# Building an antibody interface on an NTF2-like protein

The target is a nuclear transport factor 2 family protein from Rhabdothermincola, and the binder is an antibody Fv. Nothing here has been made or measured in a laboratory: the structures are modelled, and every effect on binding is a prediction.

Target sequence: MSGPDALARRAAQRYVDAVNDADGERLLALFDEHATLLHPTGRYEGHASIRRFYEEIVFAGRARLRPGRLVAEDRTAMLEFFATSPLADADAAPLRTLDVFTVDGNGAITELVVYYL

Starting binder, VH then VL: VH: DVQLQESGPSLVKPSQTLSLTCSVTGDSITYNAWSWIRKFPGNRLEYMGYVTIFGNAFYNPSLKSRISITRDTSKNQYYLDLNSVTTEDTATYYCANFYGEYWGQGTLVTVSA VL: DIVLTQSPATLSVTPGNSVSLSCRASQSVGNTLHWYQQKSHESPRLLIKYATTRMSGIPSRFSGSGSGTDFTLSINSVETEDFGMYFCQQHFLGRSTFGGGTKLEIK

Predicted complex (target, then binder):
């Protein structure tokens, strides 16, 4: 079993890949069944709620995440994002966020907190 | 069932601060982001701003430093303060969750000397 | 700021006929465009979220289409309870604006 910071780092990296691939099943599999997503615009608890957030907002908006700095310690990873969409004007500034991932001992995301920067 | 109810004065004098309360029942205020919207005479809607689930707020730039949106999680309420009002601020004020799923019934505020 | 222009400003229709309401954004908003109905003395009611997703309890005669800058709300076989104001709203990139509205009235 990888160390706690390695688990958190890997979960954050797999999250980026799943979001950028628009792969809802692979993305949801990264989350614990009872995970919580805390987003500035809403709180989403459990797989059904989290799936709806990604399907209705992130995937429908065709979000593209460019990762920035990633720092992991213990079971926490903090990853900067620069989010864009091909649906936006070409010169639109990216949406900057800081995402904080908390994982359990198996590397499943139990909490994801999103902050606007 | 989530329900929202605006309360506050119906008449405010120019240069005063308009202060409104939105009372939320049926769910914790910490589960949503919450907005203030107003409707002017002539049916124009204006999005005023919202408070996030973290308690910080984002405002319509046209309202600049005149607006403050805050919340009190122990009372399950959030608030609008609009400073230095003029007659142009006469409107029906609504509270709503960010995604527009739940709305209060609206409260007409008239700004008049 | 993103300006949403709704047209026509007023649309007169005989019940039973179908209509389309237009919302045009001054710059692309992706799919972050929402449709509301507001009847006299009532609060707005969310009809369609994210351009095409009908809210639970909204009759199937309401549908939304479009992406980017051009959006349409369609009402098939308008009923008498459908008359009122219709607004589009965007909240692309964490900011929100409303269109000027379309009044749907009986012909």

Residues are numbered sequentially along each chain as shown, not by an antibody scheme. Binder residues carry the prefix H: or L:, and residues without a prefix belong to the target.

## The site on the target

The site combines strand residues (L38, H39, G42 to E45, L95, V113 to Y116), helix residues (E56, I57, A60, G61) and loop residues (P40, T41, L87 to D89). It is largely nonpolar, with charges at R43, E45, E56 and D89.

In the starting model, the heavy chain covers the strands and the P40/T41 loop. H:Y31 meets R43 and E45, H:I53 and H:F54 sit around L38 to P40, and H:Y99 reaches T41, Y44 and I57. The light chain covers the helix and the L87/A88 loop, and framework residue L:K49 forms a salt bridge with E56.

## Light-chain loops CDR-L1 and CDR-L3

The first candidate carries L:G30Y/L:N31L, both in CDR-L1. L:G30 makes only marginal contact with L87, while the L:N31 side chain hydrogen-bonds to the backbone of A60. The pair is predicted to weaken binding. L:Y30 gains contact with S85 and A88, and L:L31 still touches A60 but without the hydrogen bond. Leucine's nonpolar side chain cannot replace that bond, which may contribute, though the two mutations are not separated. The starting design remains the current lead.

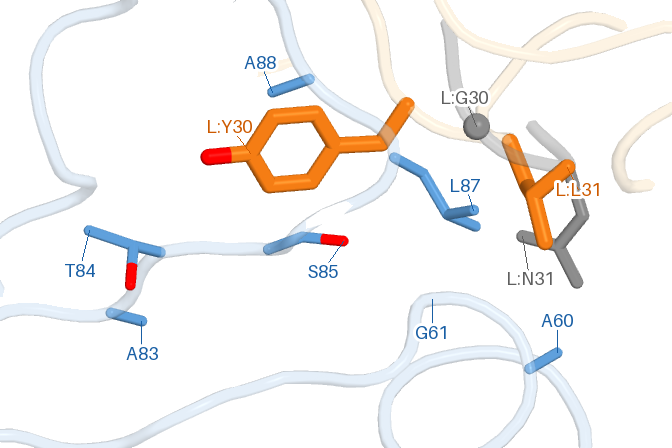
L:G30Y/L:N31L near target residues A60, L87 and A88, with the old side chains gray, the new ones orange and the target blue. Here and below, any dashes link polar atoms that lie close in one sampled model; only those that persist from model to model count as bonds in the text.

The next candidate combines L:S28K in CDR-L1 with L:G94L in CDR-L3. The L:S28 side chain hydrogen-bonds to the backbone of L87 and touches A88, whereas L:G94 has no steady target contact. Together, the mutations are predicted to improve binding. L:K28 now lies against A88 and D89, with a backbone hydrogen bond to D89, and L:L94 reaches T41 and Y116. A positive charge near D89 and new nonpolar surface near Y116 are both plausible reasons, but neither mutation can be credited alone. Both are carried forward in the new current lead.

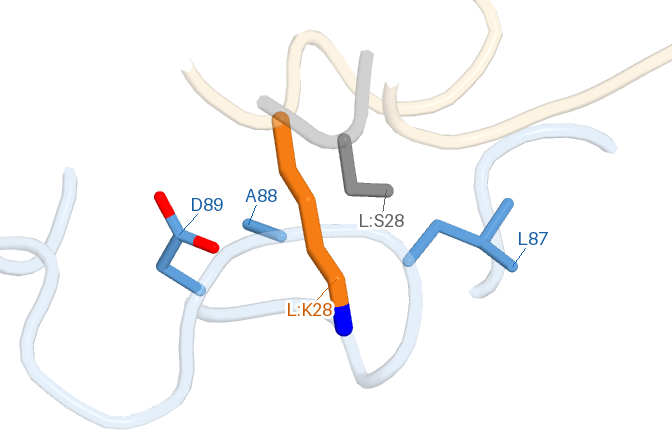
L:S28K beside target residues L87, A88 and D89.

## CDR-H1 at R43 and E45, and CDR-L3 at Y116

H:Y31Q changes a CDR-H1 tyrosine that contacts R43 and E45, hydrogen-bonds to E45 and pairs backbone to backbone with R43. This candidate is predicted to impair binding. H:Q31 keeps only the backbone pairing. Glutamine is polar but lacks the aromatic ring, so lost ring contact is a likely reason. The current lead stands.

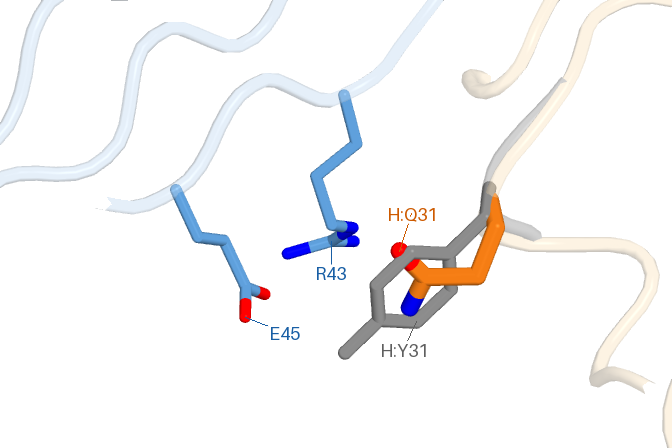
H:Y31Q facing target residues R43 and E45.

H:Y31E places a negative charge at the same position, where tyrosine touches both R43 and E45. It is predicted to destabilize the complex strongly. H:E31 does form a salt bridge with R43, but every contact with E45 goes, and L:K28 loses its hydrogen bond to D89. Repulsion between two negative charges, H:E31 and E45, may outweigh the attraction to R43. The mutation is not kept.

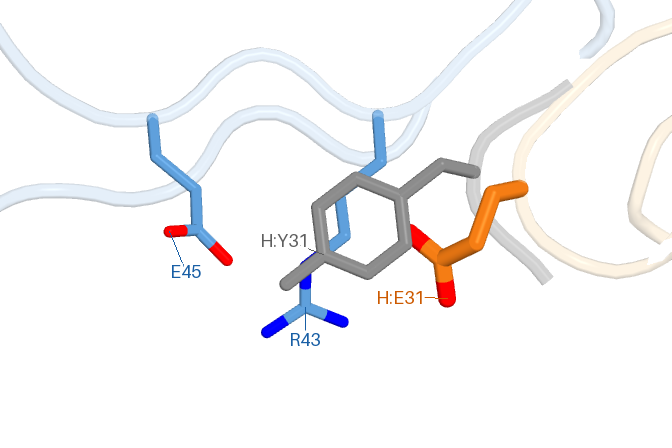
H:Y31E facing target residues R43 and E45.

L:L94V trims the leucine that touches T41 and Y116. Predicted binding is about unchanged. L:V94 keeps Y116 but gives up T41, while H:F58 gains contact with Y116. Valine is smaller but still nonpolar, which may be enough here. The current lead keeps leucine.

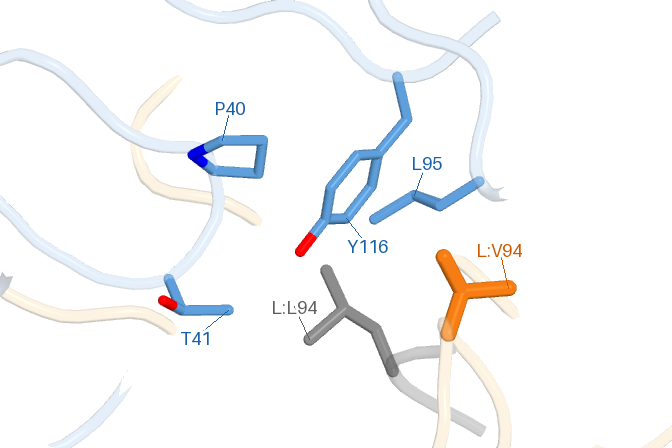
L:L94V near target residues T41, L95 and Y116.

H:Y31L returns to CDR-H1, replacing the tyrosine that bridges R43 and E45 with a nonpolar, non-aromatic side chain. The candidate is predicted to weaken binding. H:L31 retains the backbone pairing and some contact with R43, but nothing with E45. Leucine cannot supply the lost hydrogen bond, a likely part of the cost. Tyrosine stays in the current lead.

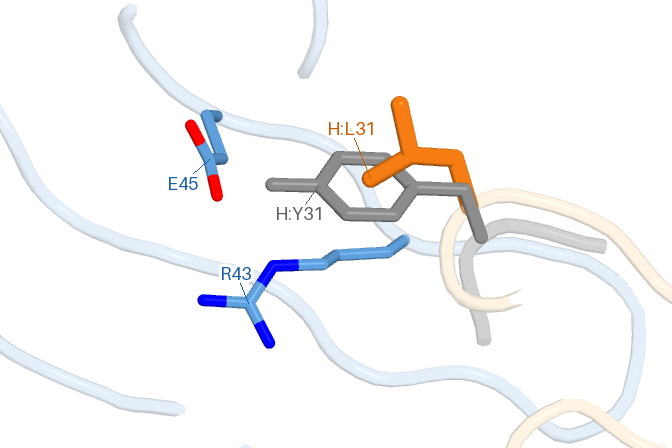
H:Y31L facing target residues R43 and E45.

L:L94I tries another branched side chain in place of the leucine at T41 and Y116. It is predicted to neither strengthen nor weaken binding appreciably. L:I94 keeps Y116 and exchanges T41 for L95. Isoleucine is as nonpolar as leucine and similar in size, which fits the small effect. The current lead is unchanged.

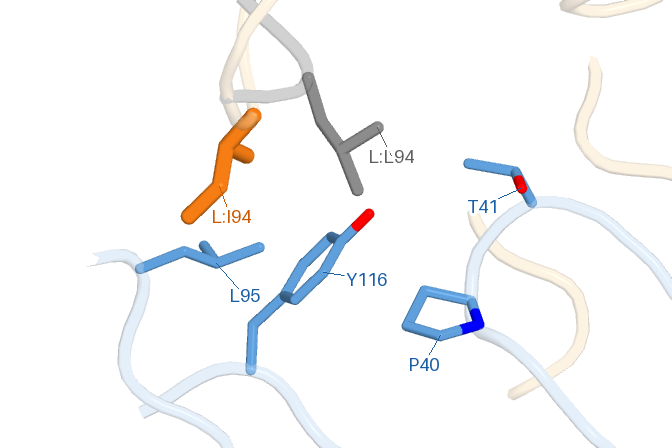
L:L94I near target residues T41, L95 and Y116.

## CDR-H2 on the strands, with the light chain opposite

H:I53Y/L:K28S pairs a CDR-H2 mutation with a return to the starting serine in CDR-L1. H:I53 touches L38, H39, P40, G42 and R43 and pairs backbone to backbone with P40, while L:K28 contacts A88 and D89. The candidate is predicted to destabilize the complex markedly. H:Y53 keeps the P40 pairing and most contacts but loses H39, and L:S28 makes only slight contact with L87. Losing a positive charge beside D89 may contribute, but the two effects cannot be separated. Neither mutation is carried forward.

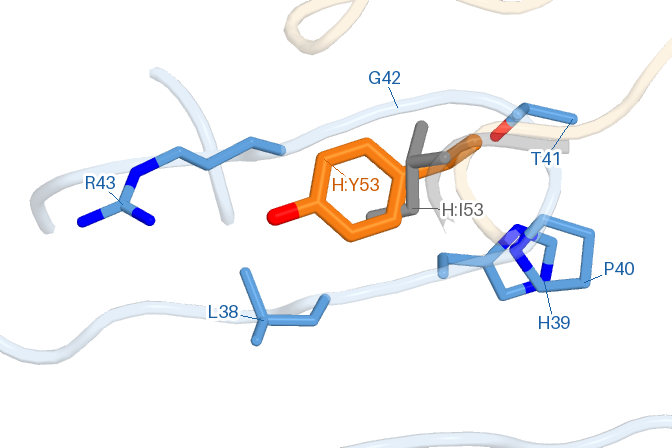
H:I53Y over target residues L38, H39, P40, G42 and R43.

L:L93V shortens a CDR-L3 side chain that contacts L95. The predicted effect on binding is negligible. L:V93 has no steady target contact, and L:K28 loses its hydrogen bond to D89, while H:Y99 gains one to Y44. The L95 contact therefore seems dispensable in this setting, perhaps because gains elsewhere offset it. Leucine stays.

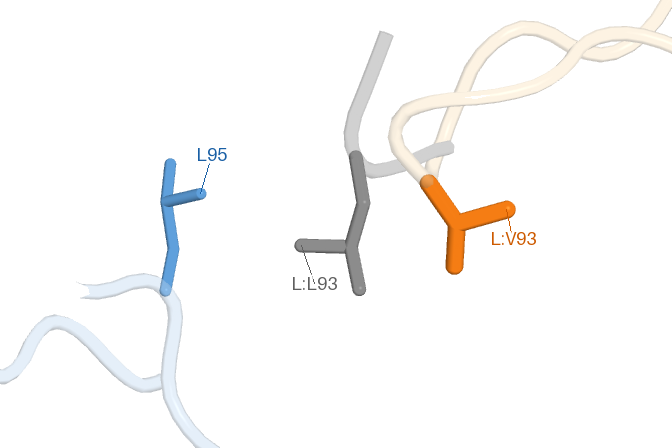
L:L93V near target residue L95.

H:F54M replaces a CDR-H2 phenylalanine that spans L38, H39, P40, V113 and Y115. This candidate is predicted to impair binding severely. H:M54 touches only L38, and H:Y31 also loses its backbone pairing with R43. Methionine is nonpolar too, so the likely loss is the broad contact made by the aromatic ring. The current lead keeps phenylalanine.

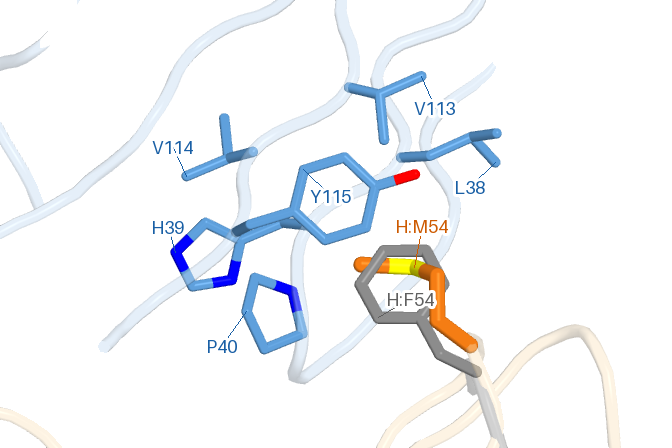
H:F54M over target residues L38, H39, P40, V113 and Y115.

## CDR-H3 at T41, and its neighbors

H:Y99W enlarges a CDR-H3 residue that contacts T41 and hydrogen-bonds to it. The mutation is predicted to weaken binding. H:W99 keeps the T41 contact and adds I57, but the hydrogen bond disappears. Tryptophan has no hydroxyl group, so extra aromatic surface may not repay the lost polar contact. Tyrosine stays.

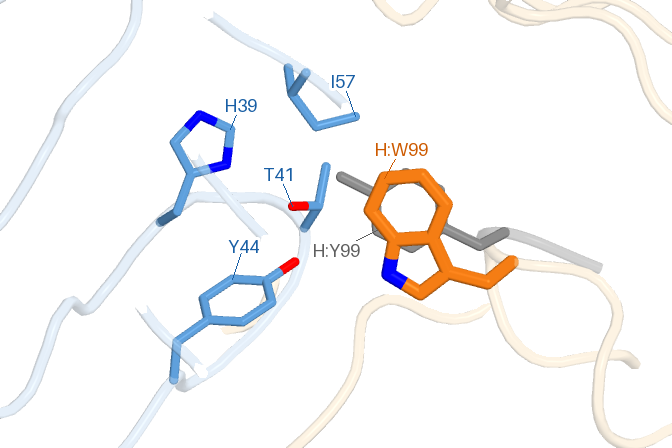
H:Y99W near target residues T41, Y44 and I57.

H:F58Q changes a CDR-H2 phenylalanine with no steady target contact in the current lead, although it touches Y116 in some of the other models. The candidate is predicted to stabilize the complex. H:Q58 has no steady target contact either, so the contacts do not explain the gain. The mutation is carried forward, and the current lead now holds L:S28K/L:G94L/H:F58Q.

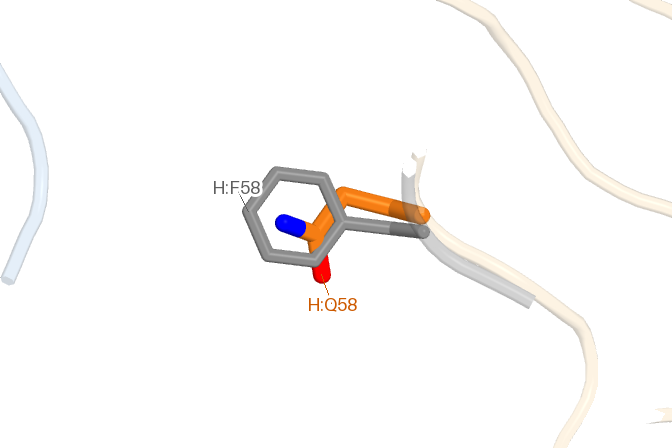
H:F58Q, with no target residue close enough to be drawn.

H:I53T revisits the isoleucine that lies over L38, H39, G42 and R43 and pairs with the P40 backbone. Predicted binding stays about level. H:T53 preserves the P40 pairing, hydrogen-bonds through its side chain to the backbone of H39, and touches P40, T41 and G42. The polar contact may compensate for lost nonpolar surface. Isoleucine remains in the current lead.

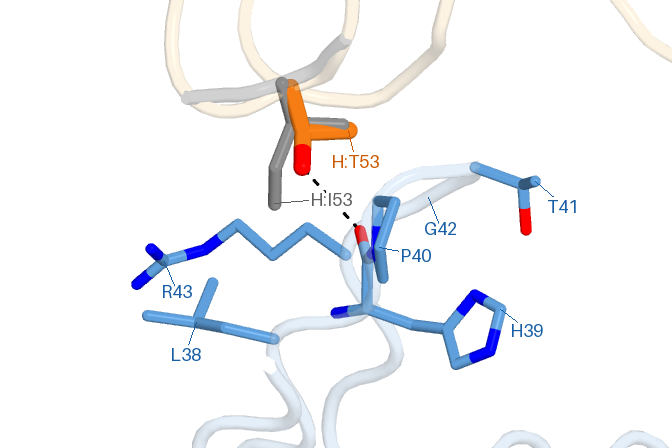
H:I53T over target residues L38, H39, P40, T41 and G42.

H:A33G/H:Y99F trims CDR-H1 and CDR-H3 together. H:A33 touches T41 and pairs with its backbone, while H:Y99 hydrogen-bonds to T41 and Y44 and contacts I57. The pair is predicted to impair binding. H:G33 keeps only the backbone pairing, and H:F99 keeps only contact with T41. Phenylalanine lacks tyrosine's hydroxyl, a likely factor, though H:A33G may share the cost. Neither mutation is kept.

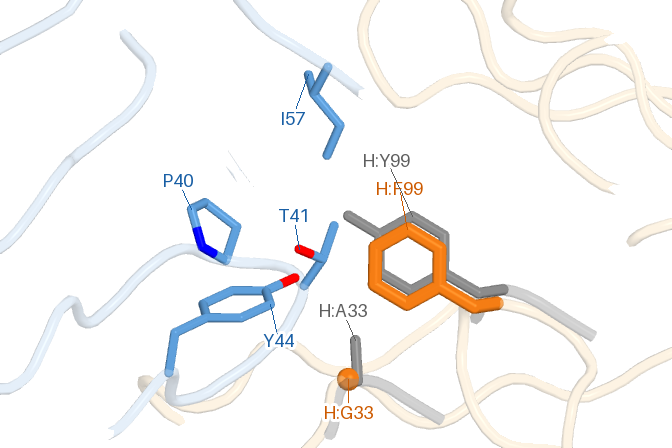
H:A33G/H:Y99F near target residues T41, Y44 and I57.

L:Y50A/L:L93M joins a CDR-L2 mutation to one in CDR-L3. L:Y50 contacts I57, and L:L93 contacts L95. The candidate is predicted to destabilize the complex strongly. L:A50 has no steady target contact, whereas L:M93 keeps L95 and adds T84. Elsewhere, H:Y31 loses its side-chain contacts with E45, and H:Y99 loses its hydrogen bond to T41. Alanine's small side chain leaves I57 uncovered, a plausible cause that the pairing prevents from being confirmed. The current lead stands.

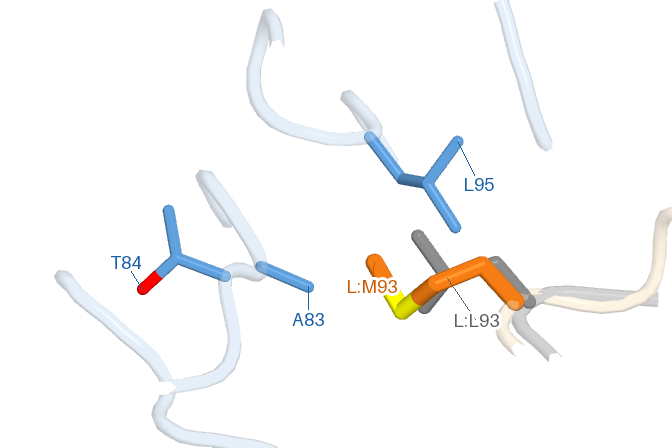
L:L93M near target residues T84 and L95, with the old binder laid onto the new pose.

The overall best design is therefore the starting Fv with L:S28K/L:G94L/H:F58Q, predicted to bind far more strongly than the start.

Best design, VH then VL: VH: DVQLQESGPSLVKPSQTLSLTCSVTGDSITYNAWSWIRKFPGNRLEYMGYVTIFGNAQYNPSLKSRISITRDTSKNQYYLDLNSVTTEDTATYYCANFYGEYWGQGTLVTVSA VL: DIVLTQSPATLSVTPGNSVSLSCRASQKVGNTLHWYQQKSHESPRLLIKYATTRMSGIPSRFSGSGSGTDFTLSINSVETEDFGMYFCQQHFLLRSTFGGGTKLEIK

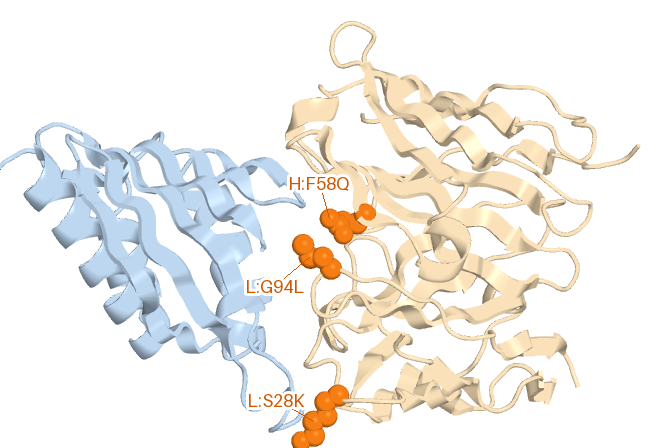
The whole complex, with the target pale blue, the binder pale orange and the side chains that differ from the start shown as orange spheres.

## What this target wants from a binder

The predictions favor an aromatic, hydrogen-bonding side chain at H:31. Tyrosine serves both R43 and E45, while glutamine, leucine and glutamate all lose E45, and a negative charge there is the one to avoid most. At H:54, they favor phenylalanine's broad cover over L38 to P40, V113 and Y115, which methionine does not reproduce. At H:99, they favor tyrosine, whose hydrogen bonding neither tryptophan nor phenylalanine matches, though phenylalanine was tried only alongside H:A33G.

Other positions are more forgiving. H:53 accepts isoleucine or threonine, with tyrosine in doubt because it came with L:K28S. At L:94, leucine, valine and isoleucine are about equal, so a modest nonpolar side chain near Y116 appears sufficient. L:93 tolerates valine.

Lysine at L:28, near D89, belongs to the best design, but its own contribution is never isolated. Keeping L:N31 at A60 and L:Y50 at I57 is prudent for the same reason: their replacements fared poorly only in combination. Glutamine at H:58 is favored without a visible contact to explain it, a reminder that a contact list does not capture everything that shapes a prediction.